Side-chain changes in a minibinder against NADH-ubiquinone oxidoreductase chain E

The target, bacterial NADH-ubiquinone oxidoreductase chain E: MIKEDILHKYPPEIENVLLILHEFQNSNPHHYLSENDLAMIAAYLNVPYSSIYGVVSYYSMFSLMPRGWHIIRVCNSPVCQMAESNAILSKLGCHLGIDPGATTADGAFTLETSECLGQCDSAPGMSIDEQYYGNLTAKKIETILQKYQDKIRGQGE

The starting minibinder, 63 residues long: SPDNISLKEQEEAMELYRKLKKEYSREEVLEILIEMLEEGFNPAFVFFLFVMFGMEEEFKKYQ

In silico complex, binder last:
Amino acid sequence: MIKEDILHKYPPEIENVLLILHEFQNSNPHHYLSENDLAMIAAYLNVPYSSIYGVVSYYSMFSLMPRGWHIIRVCNSPVCQMAESNAILSKLGCHLGIDPGATTADGAFTLETSECLGQCDSAPGMSIDEQYYGNLTAKKIETILQKYQDKIRGQGE
Amino acid sequence: SPDNISLKEQEEAMELYRKLKKEYSREEVLEILIEMLEEGFNPAFVFFLFVMFGMEEEFKKYQ
Repeated sequence: MIKEDILHKYPPEIENVLLILHEFQNSNPHHYLSENDLAMIAAYLNVPYSSIYGVVSYYSMFSLMPRGWHIIRVCNSPVCQMAESNAILSKLGCHLGIDPGATTADGAFTLETSECLGQCDSAPGMSIDEQYYGNLTAKKIETILQKYQDKIRGQGE
Repeated sequence: SPDNISLKEQEEAMELYRKLKKEYSREEVLEILIEMLEEGFNPAFVFFLFVMFGMEEEFKKYQ
């Protein structure tokens, strides 16, 4: 879907700004918002560029930097924290060699925290892109990540 | 997360925006939004209201 088609789904009114930003970000290959994206949205809504930049900078659901090929999200809700989601987040960070919020040097993975993933009875859990993995242990994490890493290596050349 | 807003919360904020826009002056809206922050409403929810009313600069003064 081209960016202008996304804009024309919505009246040019500021109330639609978060919906528009979300669709622009999801339409991009690396799930981020470029300066050109922000400029297009600002022009469409007839607001200053700085207003759109401020919105994107405030909400952690938006990214101004390209994200990894695969996005890992760990639930940070109170229920998941009681099920030790922070230990899972730490294990992932150690395995990938990055802090939460960062992308691996090869661009393969971005590690994030997320709101409830809708599977709290399977905590601790994570999603990778659209696929949920629950009842995580250190061993399960290694197996799942190896599957994705093997897939990337099969594409790497 | 206190720095995010769910889709349901976005819809609720949009409904409140339309109601406040109909019923109150700009000065009255600003007072209401500040009071919401002081009462402990989620700042991310209230920030979206400041954005819709074009009052982002006023929000910065309270956060």

The site on the target joins two helical stretches, one carrying Ile14, Glu15, Val17, Leu18 and Leu19, the other Ser51, Gly54, Val55 and Tyr58, followed by a loop of Tyr59, Ser60 and Met61. The binder lays Phe47, Phe48, Val51 and Met52 of its third helix across this largely hydrophobic surface. Its first helix meets target Glu15 and Leu18, its fourth reaches Tyr58, and its N-terminal loop hydrogen-bonds to Ser60. All structures and outcomes here are computed predictions, plausible but untested by experiment.

1. Asp3Arg, in the binder's N-terminal loop, is predicted to improve binding. Arginine keeps the backbone pairing with target Ser60, and its longer side chain also lies against Tyr58 and hydrogen-bonds to the backbone of Ser57 and Tyr58. Elsewhere, binder Arg18 gains a salt bridge to target Glu15, while binder Asn4 lets go of Ser60. The added reach probably outweighs that loss, and this variant becomes the baseline.

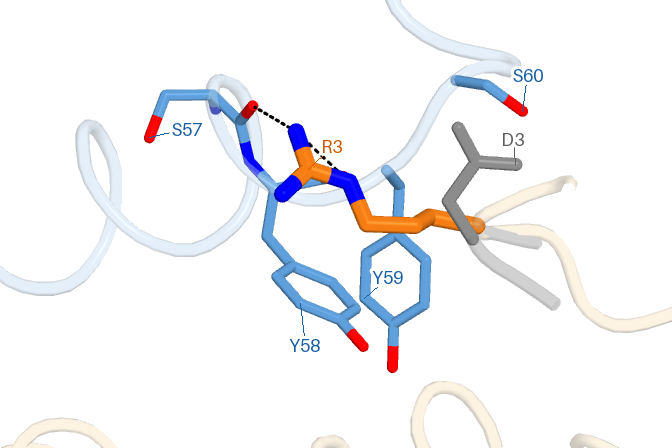
Asp3Arg beside target Ser57, Tyr58, Tyr59 and Ser60, with the old side chain gray, the new one orange and target residues blue. Dashes in these pictures mark polar contacts in a single prediction; only those that persist from model to model count as bonds in the text.

2. Asn4Leu with Phe47Trp scores far below the baseline. Binder Asn4 had rested on target Met61, and Phe47 on Val55, Tyr58 and Tyr59, but now the binder cannot be placed reliably. The indole may be too bulky, or the loop may need its asparagine; the pair leaves this open.

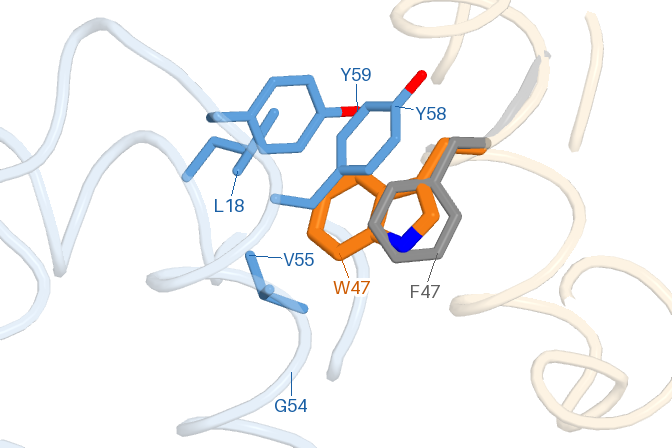
Phe47Trp laid onto the baseline pose, near target Leu18, Val55, Tyr58 and Tyr59.

3. With Arg18Lys and Glu56Lys, computed binding goes down. Lysine in the first helix keeps the charge but loses the salt bridge to target Glu15, while Lys56 in the fourth helix settles against target Ser51. The lost bridge is a plausible cost, though neither change is tested alone.

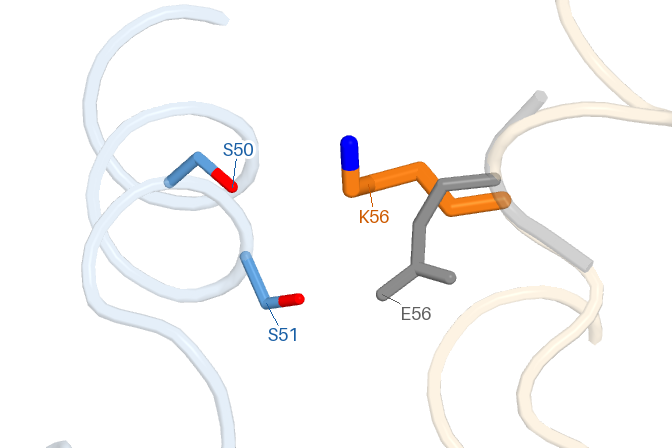
Glu56Lys beside target Ser50 and Ser51.

4. Gln10Ile with Phe48Leu leaves computed binding about level, and neither is kept. Ile10 touches target Leu19 as well as Leu18, and binder Met14 also reaches Leu19. Leu48 preserves the phenylalanine's contact with Leu18 and its backbone hydrogen bond to target Tyr59. Both changes could be neutral, or they could cancel.

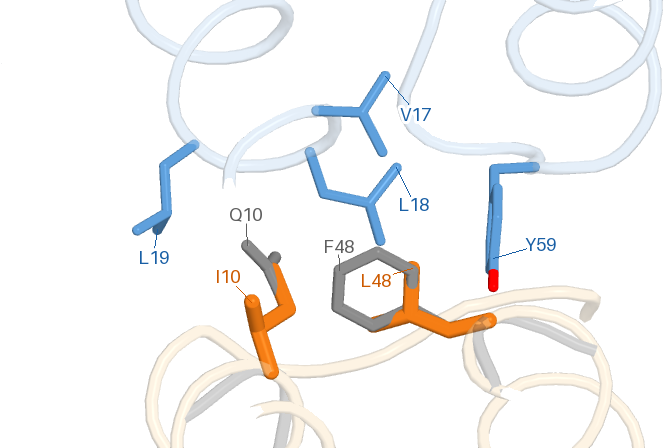
Phe48Leu and Gln10Ile with target Val17, Leu18, Leu19 and Tyr59.

5. Asn4Ser alone is predicted to impair binding severely. The asparagine had leaned on target Met61, and with the shorter serine no dependable complex emerges. This baseline may rely on that contact to seat its N-terminal loop.

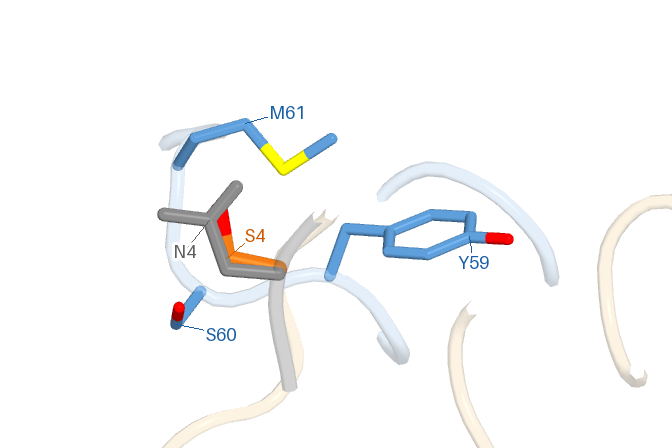
Asn4Ser laid onto the baseline pose, beside target Tyr59, Ser60 and Met61.

6. Ile5Tyr with Ala44Leu sends computed binding sharply down. In the baseline, Ile5 touches target Leu18, and the backbone of Ala44, in the third helix, hydrogen-bonds to target Tyr59. Both replacements add bulk close to the target, so crowding is possible, but the variant's placement is too uncertain to show it.

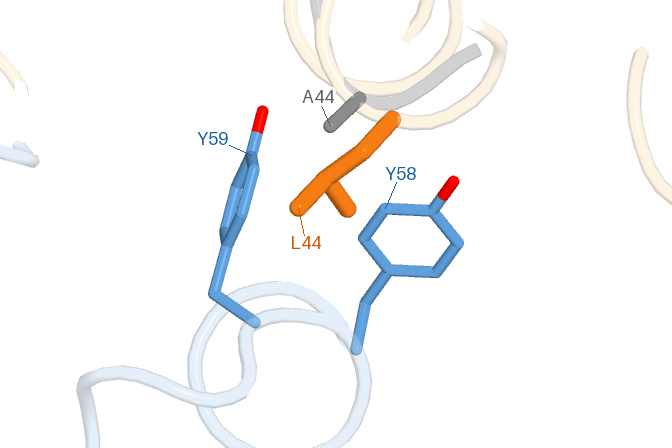
Ala44Leu laid onto the baseline pose, next to target Tyr58 and Tyr59.

7. Met52Trp scores far below the baseline. The methionine lies against target Glu15, whereas the tryptophan variant finds no convincing position. A flexible, unbranched chain probably fits this part of the site in a way that a rigid double ring cannot.

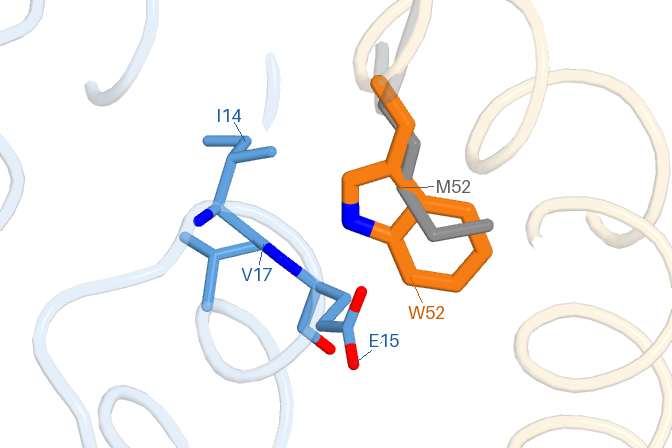
Met52Trp laid onto the baseline pose, near target Ile14, Glu15 and Val17.

8. For Phe59Asn, in the fourth helix, computed binding goes down steeply. The ring's contact with target Tyr58 gives way to hydrogen bonding with the backbone of target Leu45 and Asn46. Binder Met55 now meets target Ile14, Val47 and Ser51, and binder Val51 leaves Ile14. This suggests that the binder shifts without the aromatic contact, and that the new interactions are poor compensation.

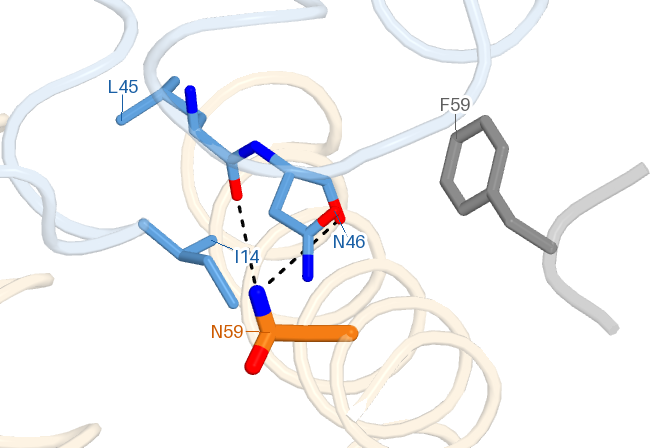
Phe59Asn with target Ile14, Leu45 and Asn46.

9. Gln10Ile with Ala44Gly is predicted to improve binding, and both join Arg3 in the baseline. Ile10 again spans target Leu18 and Leu19, a natural setting for a hydrocarbon side chain. Gly44 keeps the backbone hydrogen bond to target Tyr59, while binder Asn4 comes off Met61. Losing the methyl may ease the third helix's approach, but the credit cannot be divided.

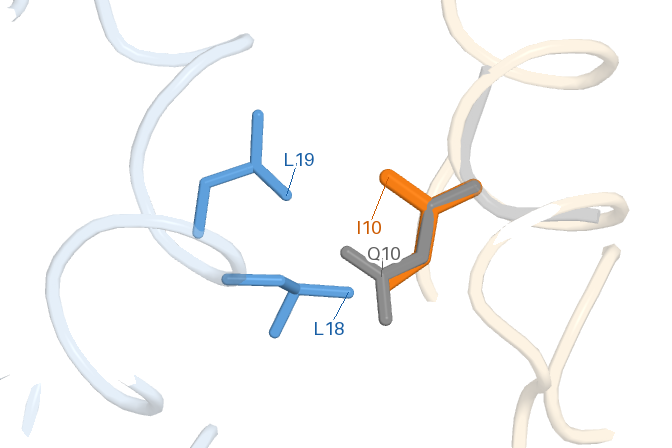
Gln10Ile beside target Leu18 and Leu19.

10. Phe48Val with Glu56Gln scores about the same as the baseline, which stays as it is. Valine retains the contact with target Leu18 and the backbone hydrogen bond to Tyr59, again hinting that position 48 can do without a ring. Gln56 rests on target Ser51 and hydrogen-bonds to its backbone, where glutamate only grazed it, yet no net gain follows.

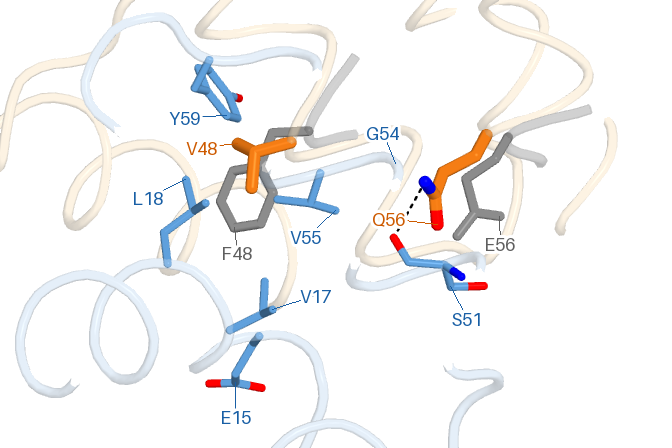
Phe48Val and Glu56Gln with target residues including Leu18, Ser51 and Tyr59.

11. Under Tyr17Phe and Phe48Tyr, computed binding goes down. Binder residue 17 stays against target Glu15 without its hydroxyl, and Tyr48 keeps the old contacts while adding a hydrogen bond to the Glu15 backbone. The contacts do not explain the decline.

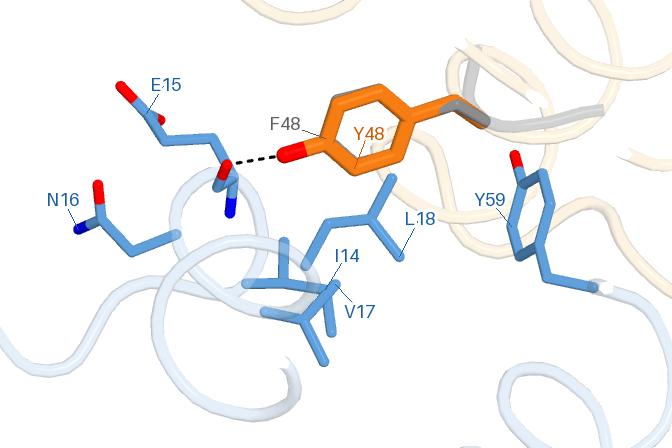
Phe48Tyr near target Glu15, Val17, Leu18 and Tyr59.

12. Met14Val with Asn42Lys scores above the baseline, and both are carried forward. Val14, in the first helix, still touches target Glu15, but it and Ile10 lose Leu19, while binder Met52 picks up target Ile14. Loop residue 42 has no lasting contact as either asparagine or lysine. A small resettling of the helices or the added charge could be responsible, but the contacts give no clear answer.

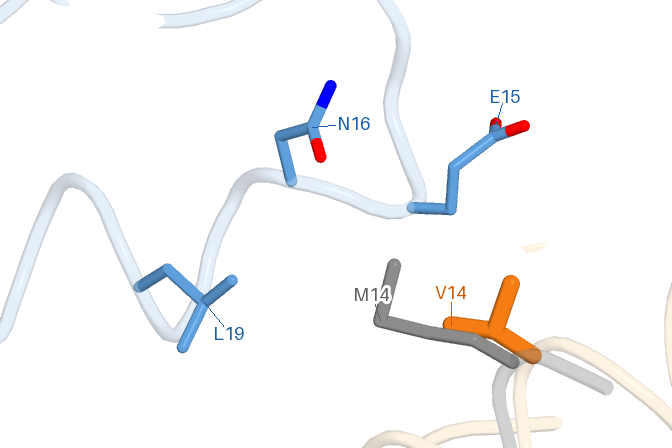
Met14Val beside target Glu15, Asn16 and Leu19.

13. Gly44Met with Phe47Glu is predicted to impair binding greatly. No trustworthy arrangement remains to compare with Gly44's backbone hydrogen bond or Phe47's seat on target Val55, Tyr58 and Tyr59. Burying a carboxylate among those side chains should be costly, though the methionine may contribute too.

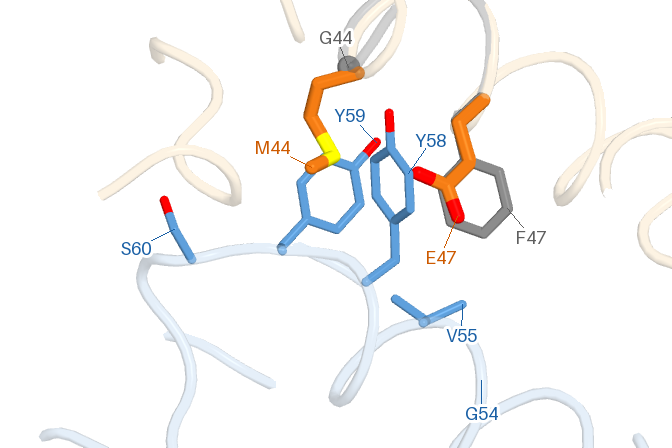
Phe47Glu and Gly44Met laid onto the baseline pose, near target Val55, Tyr58 and Tyr59.

14. Ile10Arg with Phe48Trp scores far below the baseline. Arg10 keeps target Leu18, adds Leu19 and hydrogen-bonds to the Glu15 backbone, and Trp48 adds Val17 to the phenylalanine's contacts. Binder Ile5, however, loses Leu18. The larger side chains may make their new contacts at the expense of the surrounding fit.

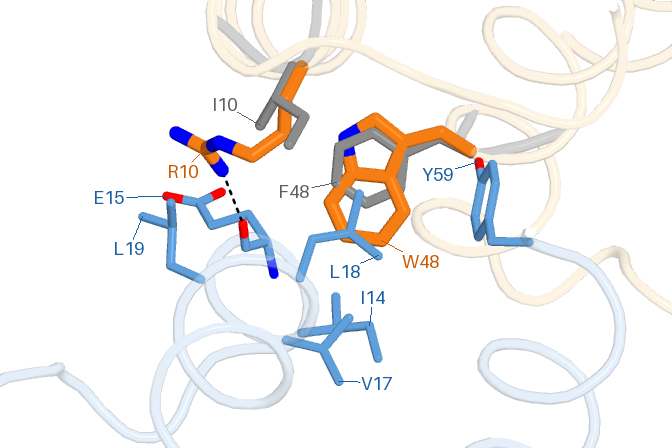
Phe48Trp and Ile10Arg with target Glu15, Val17, Leu18 and Leu19.

15. With Phe47Tyr and Phe48Trp, computed binding goes down. Tyr47 keeps the ring's contacts and hydrogen-bonds to the backbone of target Gly54, and Trp48 again reaches Val17. Meanwhile binder Ile5 loses target Leu18 and binder Val51 loses Ile14. Both Trp48 variants give up the Ile5 contact, which points to crowding by the indole without proving it.

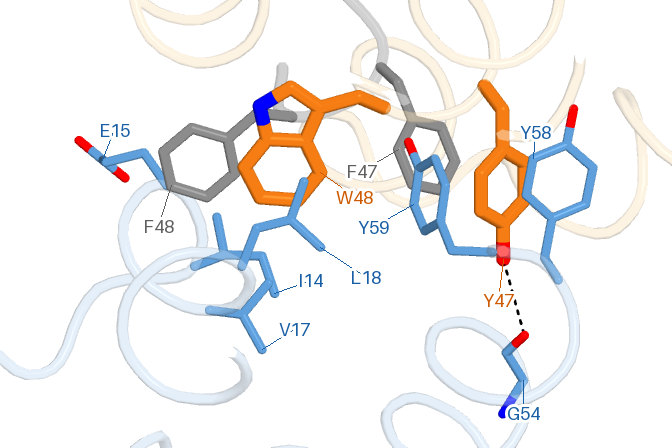
Phe48Trp and Phe47Tyr near target Val17, Leu18, Gly54, Tyr58 and Tyr59.

16. Gly44Met with Phe47Gly brings computed binding far down. Gly47 loses target Val55 and hardly reaches Tyr58 and Tyr59, against which Met44 now lies. Binder Arg3 and Pro43 gain hydrogen bonds to Tyr58 and Phe48 reaches Val17, but Arg3 no longer rests on Tyr58, nor Ile5 on Leu18. The methionine apparently cannot stand in for the missing ring, and may itself be a burden.

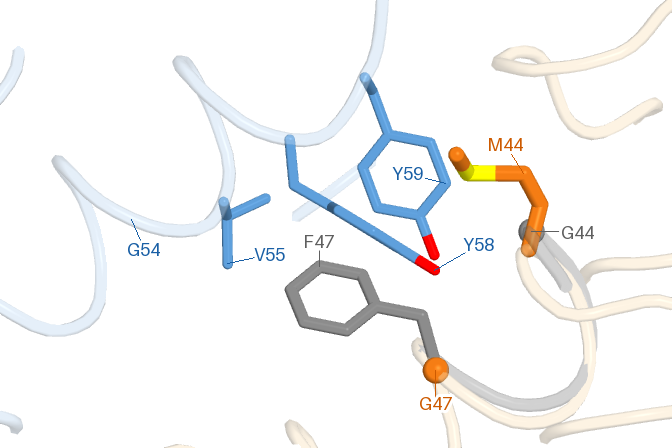
Phe47Gly and Gly44Met with target Gly54, Val55, Tyr58 and Tyr59.

17. Asn4Ser with Arg18Lys leaves predicted binding essentially unchanged, and neither is adopted. Residue 4 only brushes target Tyr59, Ser60 and Met61 before and after, and Lys18 gives up a marginal contact with Glu15. Both changes appeared in poorer variants earlier, when Asn4 lay on Met61 and Arg18 formed a salt bridge. This baseline has neither interaction, so there is probably little left to lose.

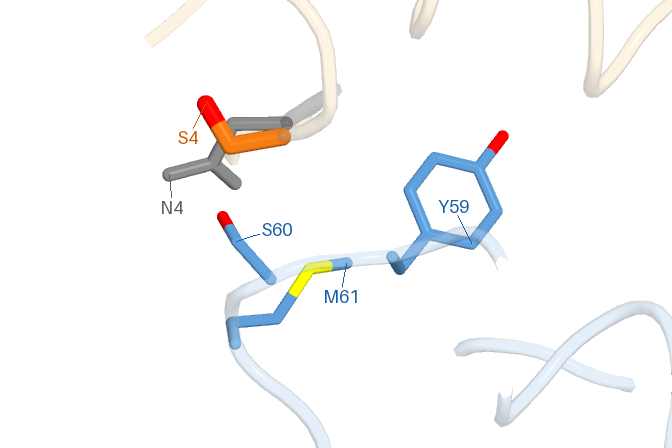
Asn4Ser beside target Tyr59, Ser60 and Met61.

18. Leu7Ile, in the first helix, scores level with the baseline and is not kept. Either isomer only skims target Leu19, so moving the branch point likely matters little.

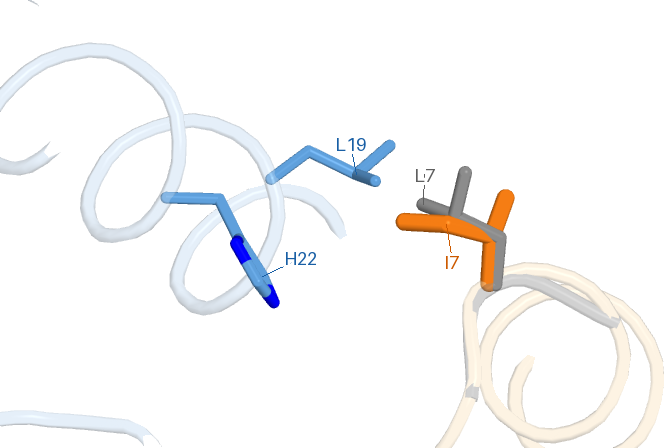
Leu7Ile near target Leu19 and His22.

The best design is variant 12, which carries Asp3Arg, Gln10Ile, Met14Val, Asn42Lys and Ala44Gly. Its computed binding is far above that of the start, and its interface is modelled with confidence.

Its sequence: SPRNISLKEIEEAVELYRKLKKEYSREEVLEILIEMLEEGFKPGFVFFLFVMFGMEEEFKKYQ

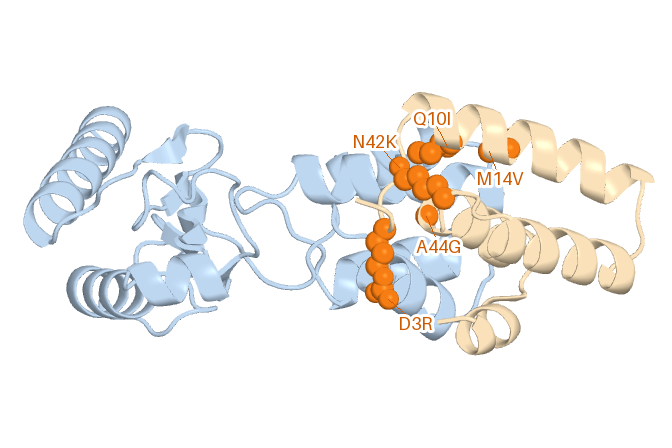
The final complex, with the target pale blue, the binder pale orange and side chains that differ from the start as orange spheres.

The predictions favor a binder with a closely fitted hydrophobic center. That means phenylalanine at 47 against target Val55, Tyr58 and Tyr59, another at 59 against Tyr58, and Val51 and a flexible Met52 over target Ile14. Binder position 48 suits a nonpolar side chain no larger than phenylalanine, with leucine and valine tolerated in the pairs tried. Position 44, whose backbone hydrogen-bonds to target Tyr59, does best in variants that keep it small.

Around that center, the predictions favor arginine at binder position 3, alongside target Tyr58 and Ser60. The best design also sets isoleucines at 5 and 10 on target Leu18, and Val14 and Tyr17 on Glu15. The models argue against tryptophan at 52 and removing the ring at 59, and, on the weaker evidence of paired changes, against bulk at 44, tyrosine or tryptophan at 48 and replacing Phe47. Extra hydrogen bonds are no sure route to better predicted binding, especially where they come with a loss of existing hydrophobic packing.